The target is a killer toxin Kp4 domain-containing protein from Aspergillaceae.

Target sequence: MKSIAFLLLAVPLSLADNCRPNIQYCGYNLLKRGNYYAQINDALRDANQPTDETHVDQGLFWCTGGANGEITFISFCQSGCHDGGTGRSDWCN

Starting minibinder: NLIRRMIRITERMQRIVRARMQRVARALLAAQRAARRAREQGQQGSGEEEERGRARRQRLYQELQRLNQISEALNRMIRFLEALL

Modelled complex:
């Protein structure tokens, strides 16, 4: 029962997986690093958060790292999310 | 130098907090994926079982939020100390 449709749904997520483990990221920084949009939306929905552009960009996310490079939602930065710089975690203002 | 020593101590505390955050985040992701798989394969069991799963995920989020507050306070202290160098 495997079909070409299943293969198309499995389009590679691995090409965009480069967040560093144990680092937290503003959503806009994750989007610069790779194709995190779907993961960000999933994380926001799982946390019962809006998925509008502001919550995508100014959300704070934890990178679990590893082969999956998965993220989880920490909080929405009401005063904006601050870029902590290379090699450092981002944070809410 | 004393300030550098204070920074190192605070960074050690931050590593401990981050290690806890990683464990909580991984547990939360696993619970979220299990719930999603169950929905995709059909409805999960009783409403009580689904409620218990939701309550667990909520407790994990609350713990992650508490750890994040501590981590941000430690980050503020580190940035303050670095400005004194």
């Amino acid at each position: 029962m495997k079909s070409i449709a299943f293969l198309l749904l499995a389009v590679p997520l691995s090409l965009a997986d480069n967040c560093r483990p144990n680092i937290q990221y503003c959503g806009y920084n994750l989007l610069k690093r790779g194709n995190y949009y779907a993961q960000i939306n999933d994380a926001l929905r799982d946390a019962n958060q809006p998925t509008d552009e502001t919550h995508v960009d100014q959300g704070l996310f934890w990178c679990t790292g590893g082969a999956n490079g998965e993220i989880t939602f920490i909080s929405f930065c009401q005063s904006g999310c601050h870029d902590g710089g290379t090699g450092r975690s981002d944070w809410c203002n | 130098n004393l300030i550098r020593r204070m920074i190192r101590i605070t960074e050690r505390m931050q590593r401990i907090v981050r290690a806890r955050m990683q464990r909580v985040a991984r547990a939360l992701l696993a619970a979220q994926r299990a719930a999603r798989r169950a929905r995709e394969q059909g409805q999960q069991g009783s409403g009580e079982e689904e409620e218990r799963g939701r309550a667990r995920r909520q407790r994990l989020y609350q713990e992650l939020q508490r750890l994040n507050q501590i981590s941000e306070a430690l980050n503020r202290m580190i940035r303050f100390l670095e400005a004194l160098l």

Every structure here is computed, and each verdict on binding is a prediction drawn from those models rather than a measurement.

Problem: Which better describes the A25I/E72D mutant: a stronger predicted binder than the starting design, or a weaker one?

Solution: Neither; the two are predicted to bind about equally. On the binder's first helix, Ile25 rests against target Trp62 as alanine did, while Asp72 on the second helix stays at the fringe, like the glutamate before it. Binder Arg18 gains a hydrogen bond to target Gln24, but binder Gln22 loses its bonds to target Trp62 and Thr64. Gains and losses may cancel, and neither mutation is kept.

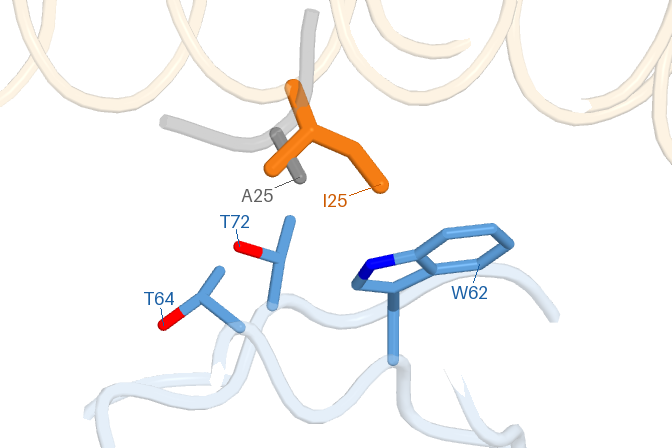
A25I near target Trp62, Thr64 and Thr72, with the old side chain gray, the new one orange and target residues blue. Here and below, any dashes link polar atoms that lie close in one sampled model; the text goes by what most predictions agree on, which may be fewer bonds.

Problem: Is predicted binding better after R33K, or not?

Solution: Not better; about the same. Binder Arg33, on the first helix, lies against target Glu70 and forms a salt bridge with it. Lysine gives up the packing but keeps the positive charge and the bridge, which probably makes it an adequate substitute. The starting design stays.

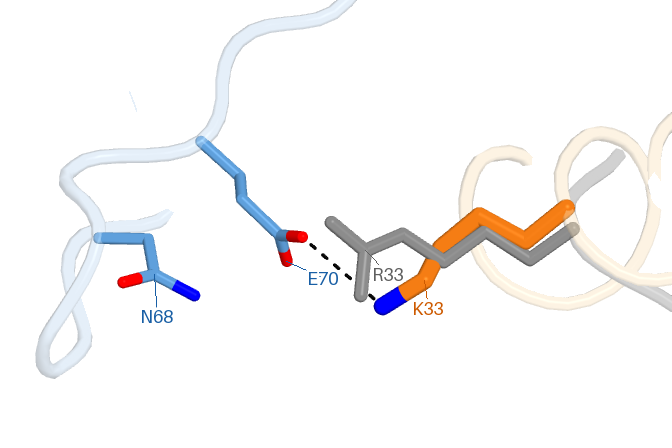
R33K beside target Asn68 and Glu70.

Problem: Before Q22I goes on the order sheet, is it expected to hurt binding?

Solution: No, it is predicted to be essentially neutral. In the first helix, binder Gln22 hydrogen-bonds to target Trp62 and the backbone of target Thr64. Isoleucine's side chain cannot do this, though it still touches target Asn22 and Trp62. New hydrogen bonds from binder Arg18, Gln32 and Glu72 may compensate. The mutation is set aside.

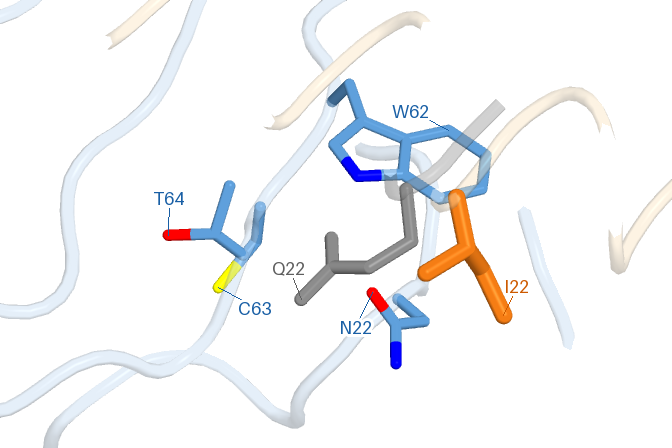
Q22I among target Asn22, Trp62, Cys63 and Thr64.

Problem: Is A25P/E72M predicted to bind more strongly than the best design so far, or more weakly?

Solution: Far more weakly, so it is dropped. Binder Pro25 touches target Thr72 as well as Trp62, and binder Met72 reaches target Trp91, but binder Gln22 loses its hydrogen bonds. That loss was tolerated earlier, so it is an incomplete explanation. Proline lacks the backbone hydrogen a helix needs and may distort this one, although the pair leaves the cause uncertain.

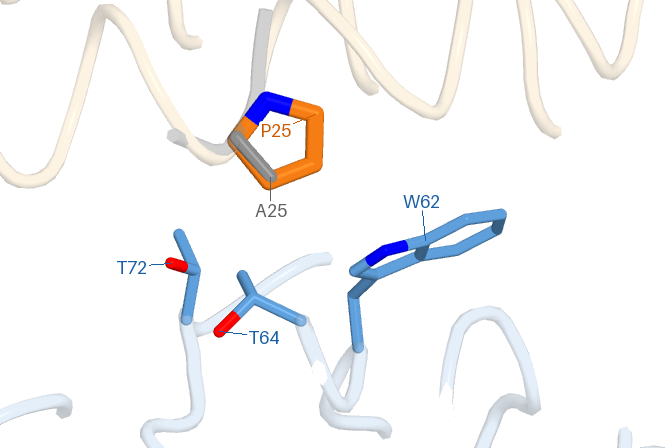
A25P near target Trp62, Thr64 and Thr72.

Problem: Does L29I/R33E improve predicted binding, or not?

Solution: It leaves it about level, and is not adopted. Binder Ile29 covers the same patch as leucine: target Thr64, Glu70, Ile71 and Thr72. Binder Glu33 replaces the salt bridge to target Glu70 with two neighboring negative charges. That even this is tolerated suggests the bridge contributes little, unless isoleucine offsets the cost.

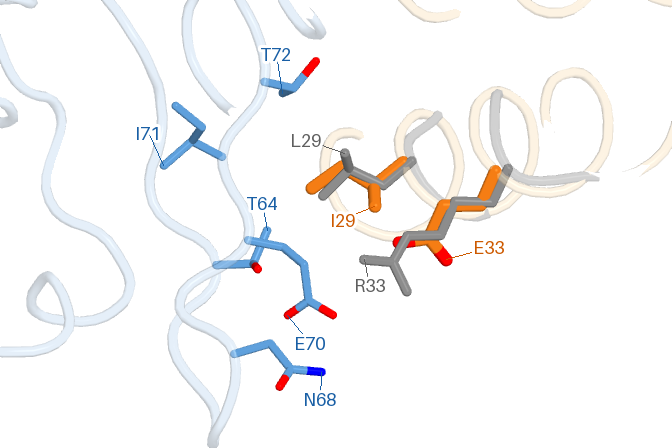
L29I/R33E with target Thr64, Asn68, Glu70, Ile71 and Thr72.

Problem: Would Q32Y hurt binding in the model?

Solution: No, it is predicted to help, and this mutant becomes the best design so far. Binder position 32, on the first helix, leans against Asp46 in a target helix both before and after. The contacts therefore do not explain the gain, though tyrosine's broad, rigid ring may cover that surface better than flexible glutamine.

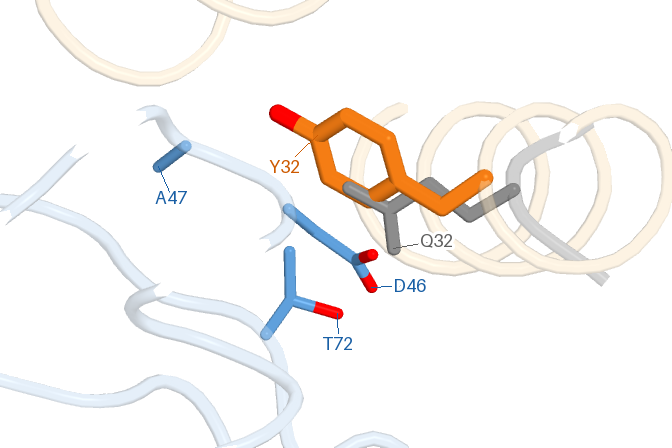
Q32Y beside target Asp46, Ala47 and Thr72.

Problem: Which describes L64I/E72I: a stronger predicted binder than the best design so far, or a weaker one?

Solution: A weaker one, and it is discarded. On the second helix, binder Leu64 sits against target Ile74, whereas Ile64 only grazes it. Binder Ile72 makes no lasting contact, and binder Tyr61 loses a hydrogen bond to the backbone of target Ile74. Isoleucine branches closer to the backbone than leucine and may fit this strand less well, but either mutation could be responsible.

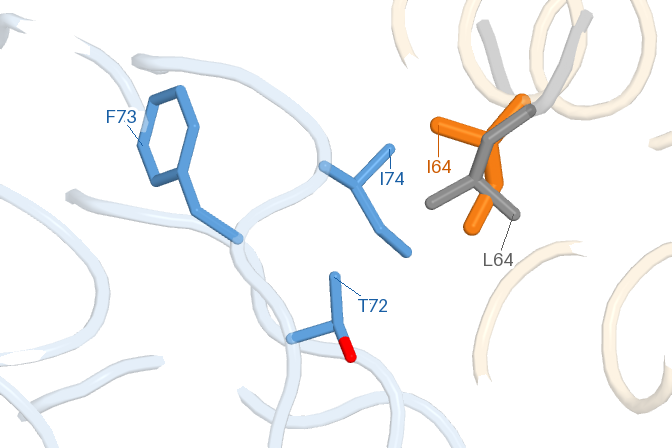
L64I near target Thr72, Phe73 and Ile74.

Problem: Is predicted binding better after L28V/E72D, or not?

Solution: Not; it is worse, and neither mutation is kept. Valine at binder position 28, on the first helix, still meets target Thr72, and binder Asp72 remains peripheral. Elsewhere, binder Gln22, Leu29 and Leu64 lose packing against target Trp62, Glu70 and Ile74, respectively. The shorter valine may change how the helices settle, but its effect is not isolated.

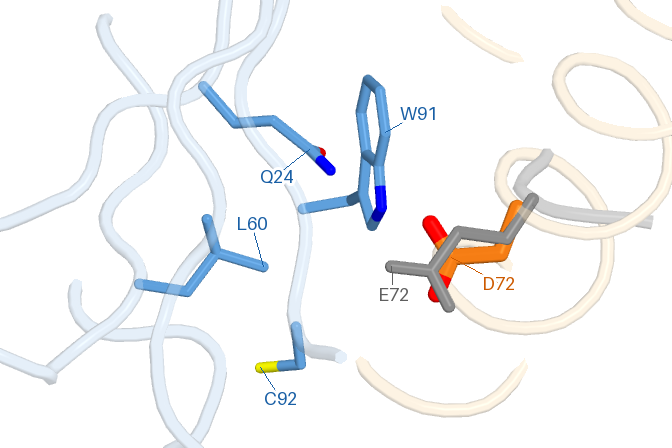
E72D with target Gln24, Leu60, Trp91 and Cys92.

Problem: Before ordering M21F/A25F, should we expect it to hurt binding?

Solution: Yes, predicted binding suffers greatly, and the mutant is dropped. Binder Met21 and Ala25 lie one helical turn apart, both against target Trp62. With phenylalanine at each, the model finds no reliable placement for the binder, so the new contacts are unknown. Two rigid rings may overcrowd a site that accepted isoleucine at position 25.

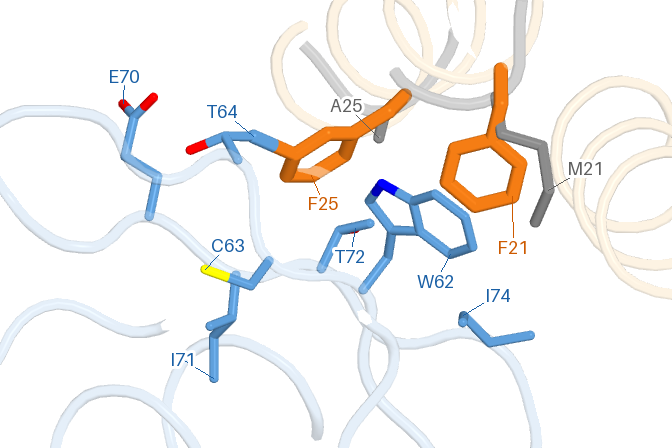
M21F/A25F with target Trp62, Cys63, Thr64, Glu70, Ile71, Thr72 and Ile74.

Problem: Is Y61L/E72D a stronger or a weaker predicted binder than the best design so far?

Solution: A stronger one, and both mutations carry forward. On the second helix, binder Leu61 trades tyrosine's hydrogen bond to the target Ile74 backbone for nonpolar contact with that residue, while still touching target Phe73. Binder Asp72 now hydrogen-bonds to target Gln24, and binder Glu82 gains a salt bridge to target Arg88. E72D brought no gain in earlier pairings, so leucine or the combination may be what matters.

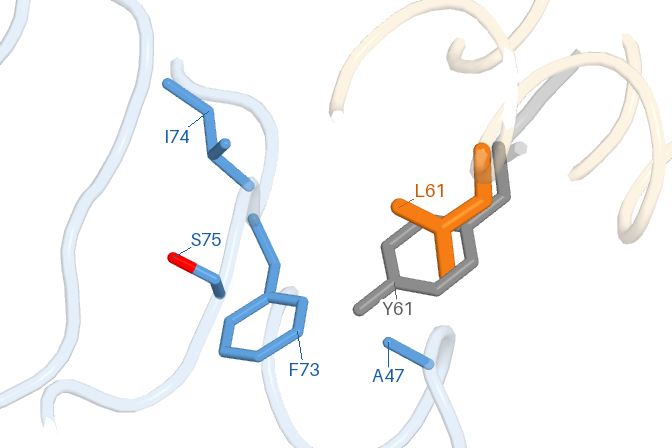
Y61L near target Ala47, Phe73, Ile74 and Ser75.

Problem: Does predicted binding improve with Q65V/N68F, or not?

Solution: Not; it is far worse, and the pair is discarded. Binder Gln65 and Asn68 anchor the second helix with hydrogen bonds to the target's Ile74 backbone and Gln24, respectively. Neither replacement side chain can make such bonds. Binder Val65 loses steady contact, binder Phe68 lands on target Trp62 and Ser89, and the whole binder shifts. Lost polar anchors and added bulk may both contribute.

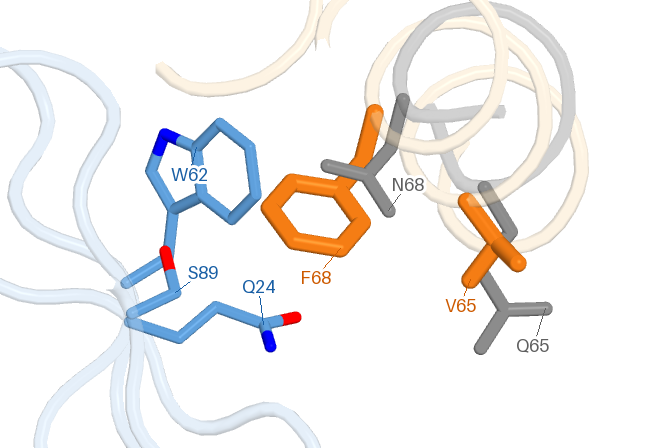
Q65V/N68F with target Gln24, Trp62 and Ser89, the old binder overlaid on the new pose.

Problem: Is R18Q/Q22N expected to harm binding?

Solution: No, it is predicted to help, and this becomes the best design so far. Binder Gln18 touches target Trp62 as arginine did. Binder Asn22 keeps glutamine's hydrogen bonds, adds one to target Asn22 and nestles against target Trp62. Binder Arg26 also gains a bond to the target Thr64 backbone. The shorter amide appears to suit this polar site, though the two mutations share the credit.

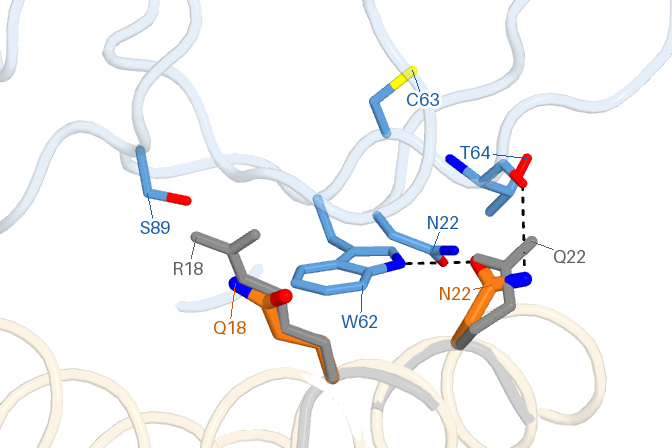
R18Q/Q22N among target Asn22, Trp62, Cys63, Thr64 and Ser89.

Problem: Which describes R33H/R79P: a stronger predicted binder than the best design so far, or a weaker one?

Solution: A weaker one, so it is dropped. Binder His33 reduces the salt bridge with target Glu70 to a hydrogen bond. Late in the second helix, binder Arg79 bonds to the target Gly84 backbone and lies along target Arg88 and Trp91. Proline loses all of this, and binder Glu82 loses its salt bridge. Since position 33 tolerated other changes, proline is the likelier cause.

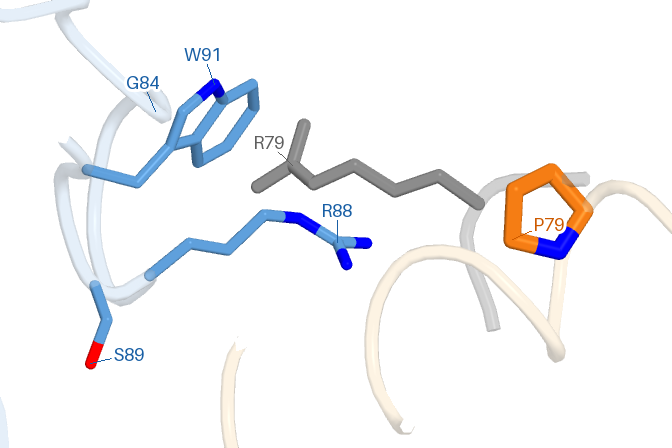
R79P near target Gly84, Arg88, Ser89 and Trp91.

Problem: Is predicted binding better after R33P/N68A, or not?

Solution: Not; it is worse, and the mutant is set aside. Binder Pro33 has no steady contact with the target and may disturb its own helix. Binder Ala68 is too short to do more than brush target Gln24 and Ile74, and the hydrogen bond to Gln24 disappears. Either change could account for the decline.

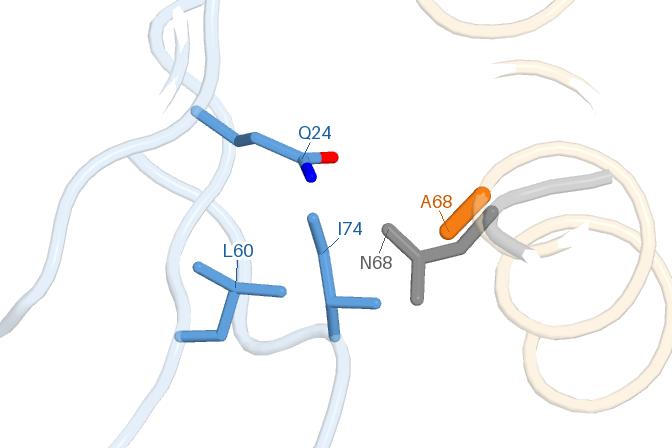
N68A beside target Gln24, Leu60 and Ile74.

Problem: Before N22W/L29H goes on the order sheet, is it expected to hurt binding?

Solution: Yes, predicted binding falls sharply, and it is discarded. Binder Trp22 touches only target Asn22 and loses asparagine's hydrogen bonds. Binder His29 engages target Glu70 and the Ile71 backbone, where leucine had been making only light contact, but binder Arg26, Asp72 and Arg79 all lose hydrogen bonds. Isoleucine was tolerated at position 22, so tryptophan's bulk may matter more than its lost bonds; histidine may also contribute.

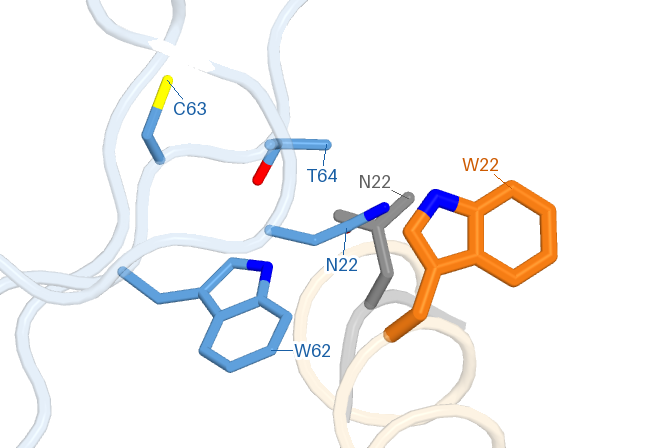
N22W among target Asn22, Trp62, Cys63 and Thr64.

Problem: Is Q18D predicted to bind more strongly than the best design so far, or more weakly?

Solution: Neither; it comes out about equal, and glutamine stays. Binder Asp18 still touches target Trp62. Positive, neutral and negative side chains all make this contact, which suggests that charge matters little here.

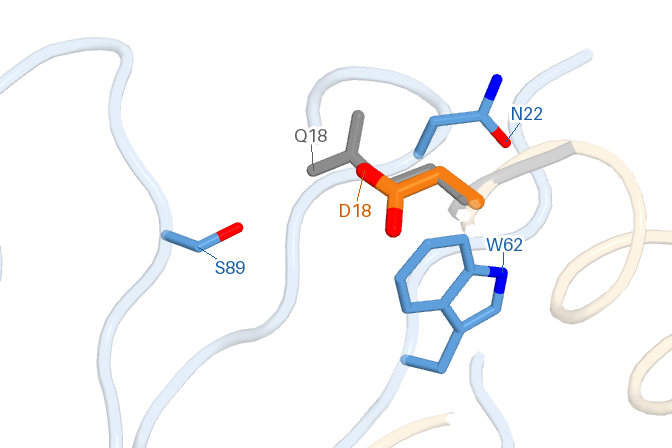
Q18D near target Asn22, Trp62 and Ser89.

Problem: Does M21R/N68V make predicted binding better, or not?

Solution: Not; it makes it worse, and is not kept. Binder Arg21 stays against target Trp62 and adds hydrogen bonds to the target's Asn22 backbone and Gln24. Binder Val68 touches target Gln24 and Ile74 but cannot form asparagine's bond, and binder Asn22 loses its hold on target Thr64. Arginine's new bonds apparently do not repay these losses.

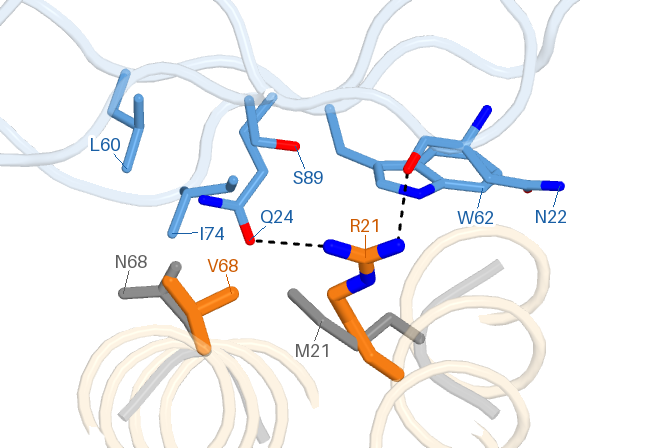
M21R/N68V with target Asn22, Gln24, Leu60, Trp62, Ile74 and Ser89.

The best design overall carries R18Q/Q22N/Q32Y/Y61L/E72D. It is predicted to bind far better than the starting design, with a confidently modelled interface.

Final sequence: NLIRRMIRITERMQRIVQARMNRVARALLAAYRAARRAREQGQQGSGEEEERGRARRQRLLQELQRLNQISDALNRMIRFLEALL

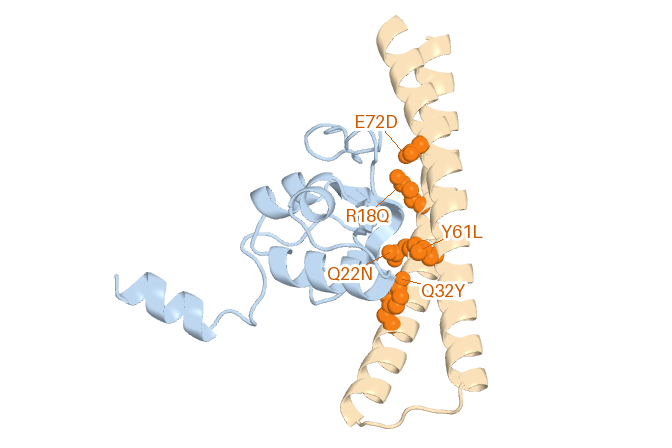
The final complex, with the target pale blue, the binder pale orange and side chains that differ from the start as orange spheres.

The predictions favor a first helix that fits closely around target Trp62, with flexible Met21, small Ala25 and a compact, hydrogen-bonding Asn22 that also reaches target Asn22 and Thr64. Farther along, they favor binder Leu28 against target Thr72 and aromatic Tyr32 against target Asp46. Binder positions 18 and 33 appear tolerant of different charges.

On the second helix, they favor leucines at binder positions 61 and 64 near target Phe73 and Ile74, Gln65 bonding to the target Ile74 backbone, and Asn68 and Asp72 bonding to target Gln24. Binder Arg79 and Glu82 extend the interface to the target loop around Arg88.

The changes to avoid are proline within either helix, large rings at binder positions 21, 22 and 25, and nonpolar replacements for binder Asn68. Each was tested only alongside another mutation, so these warnings are inferences from pairs predicted to bind more weakly.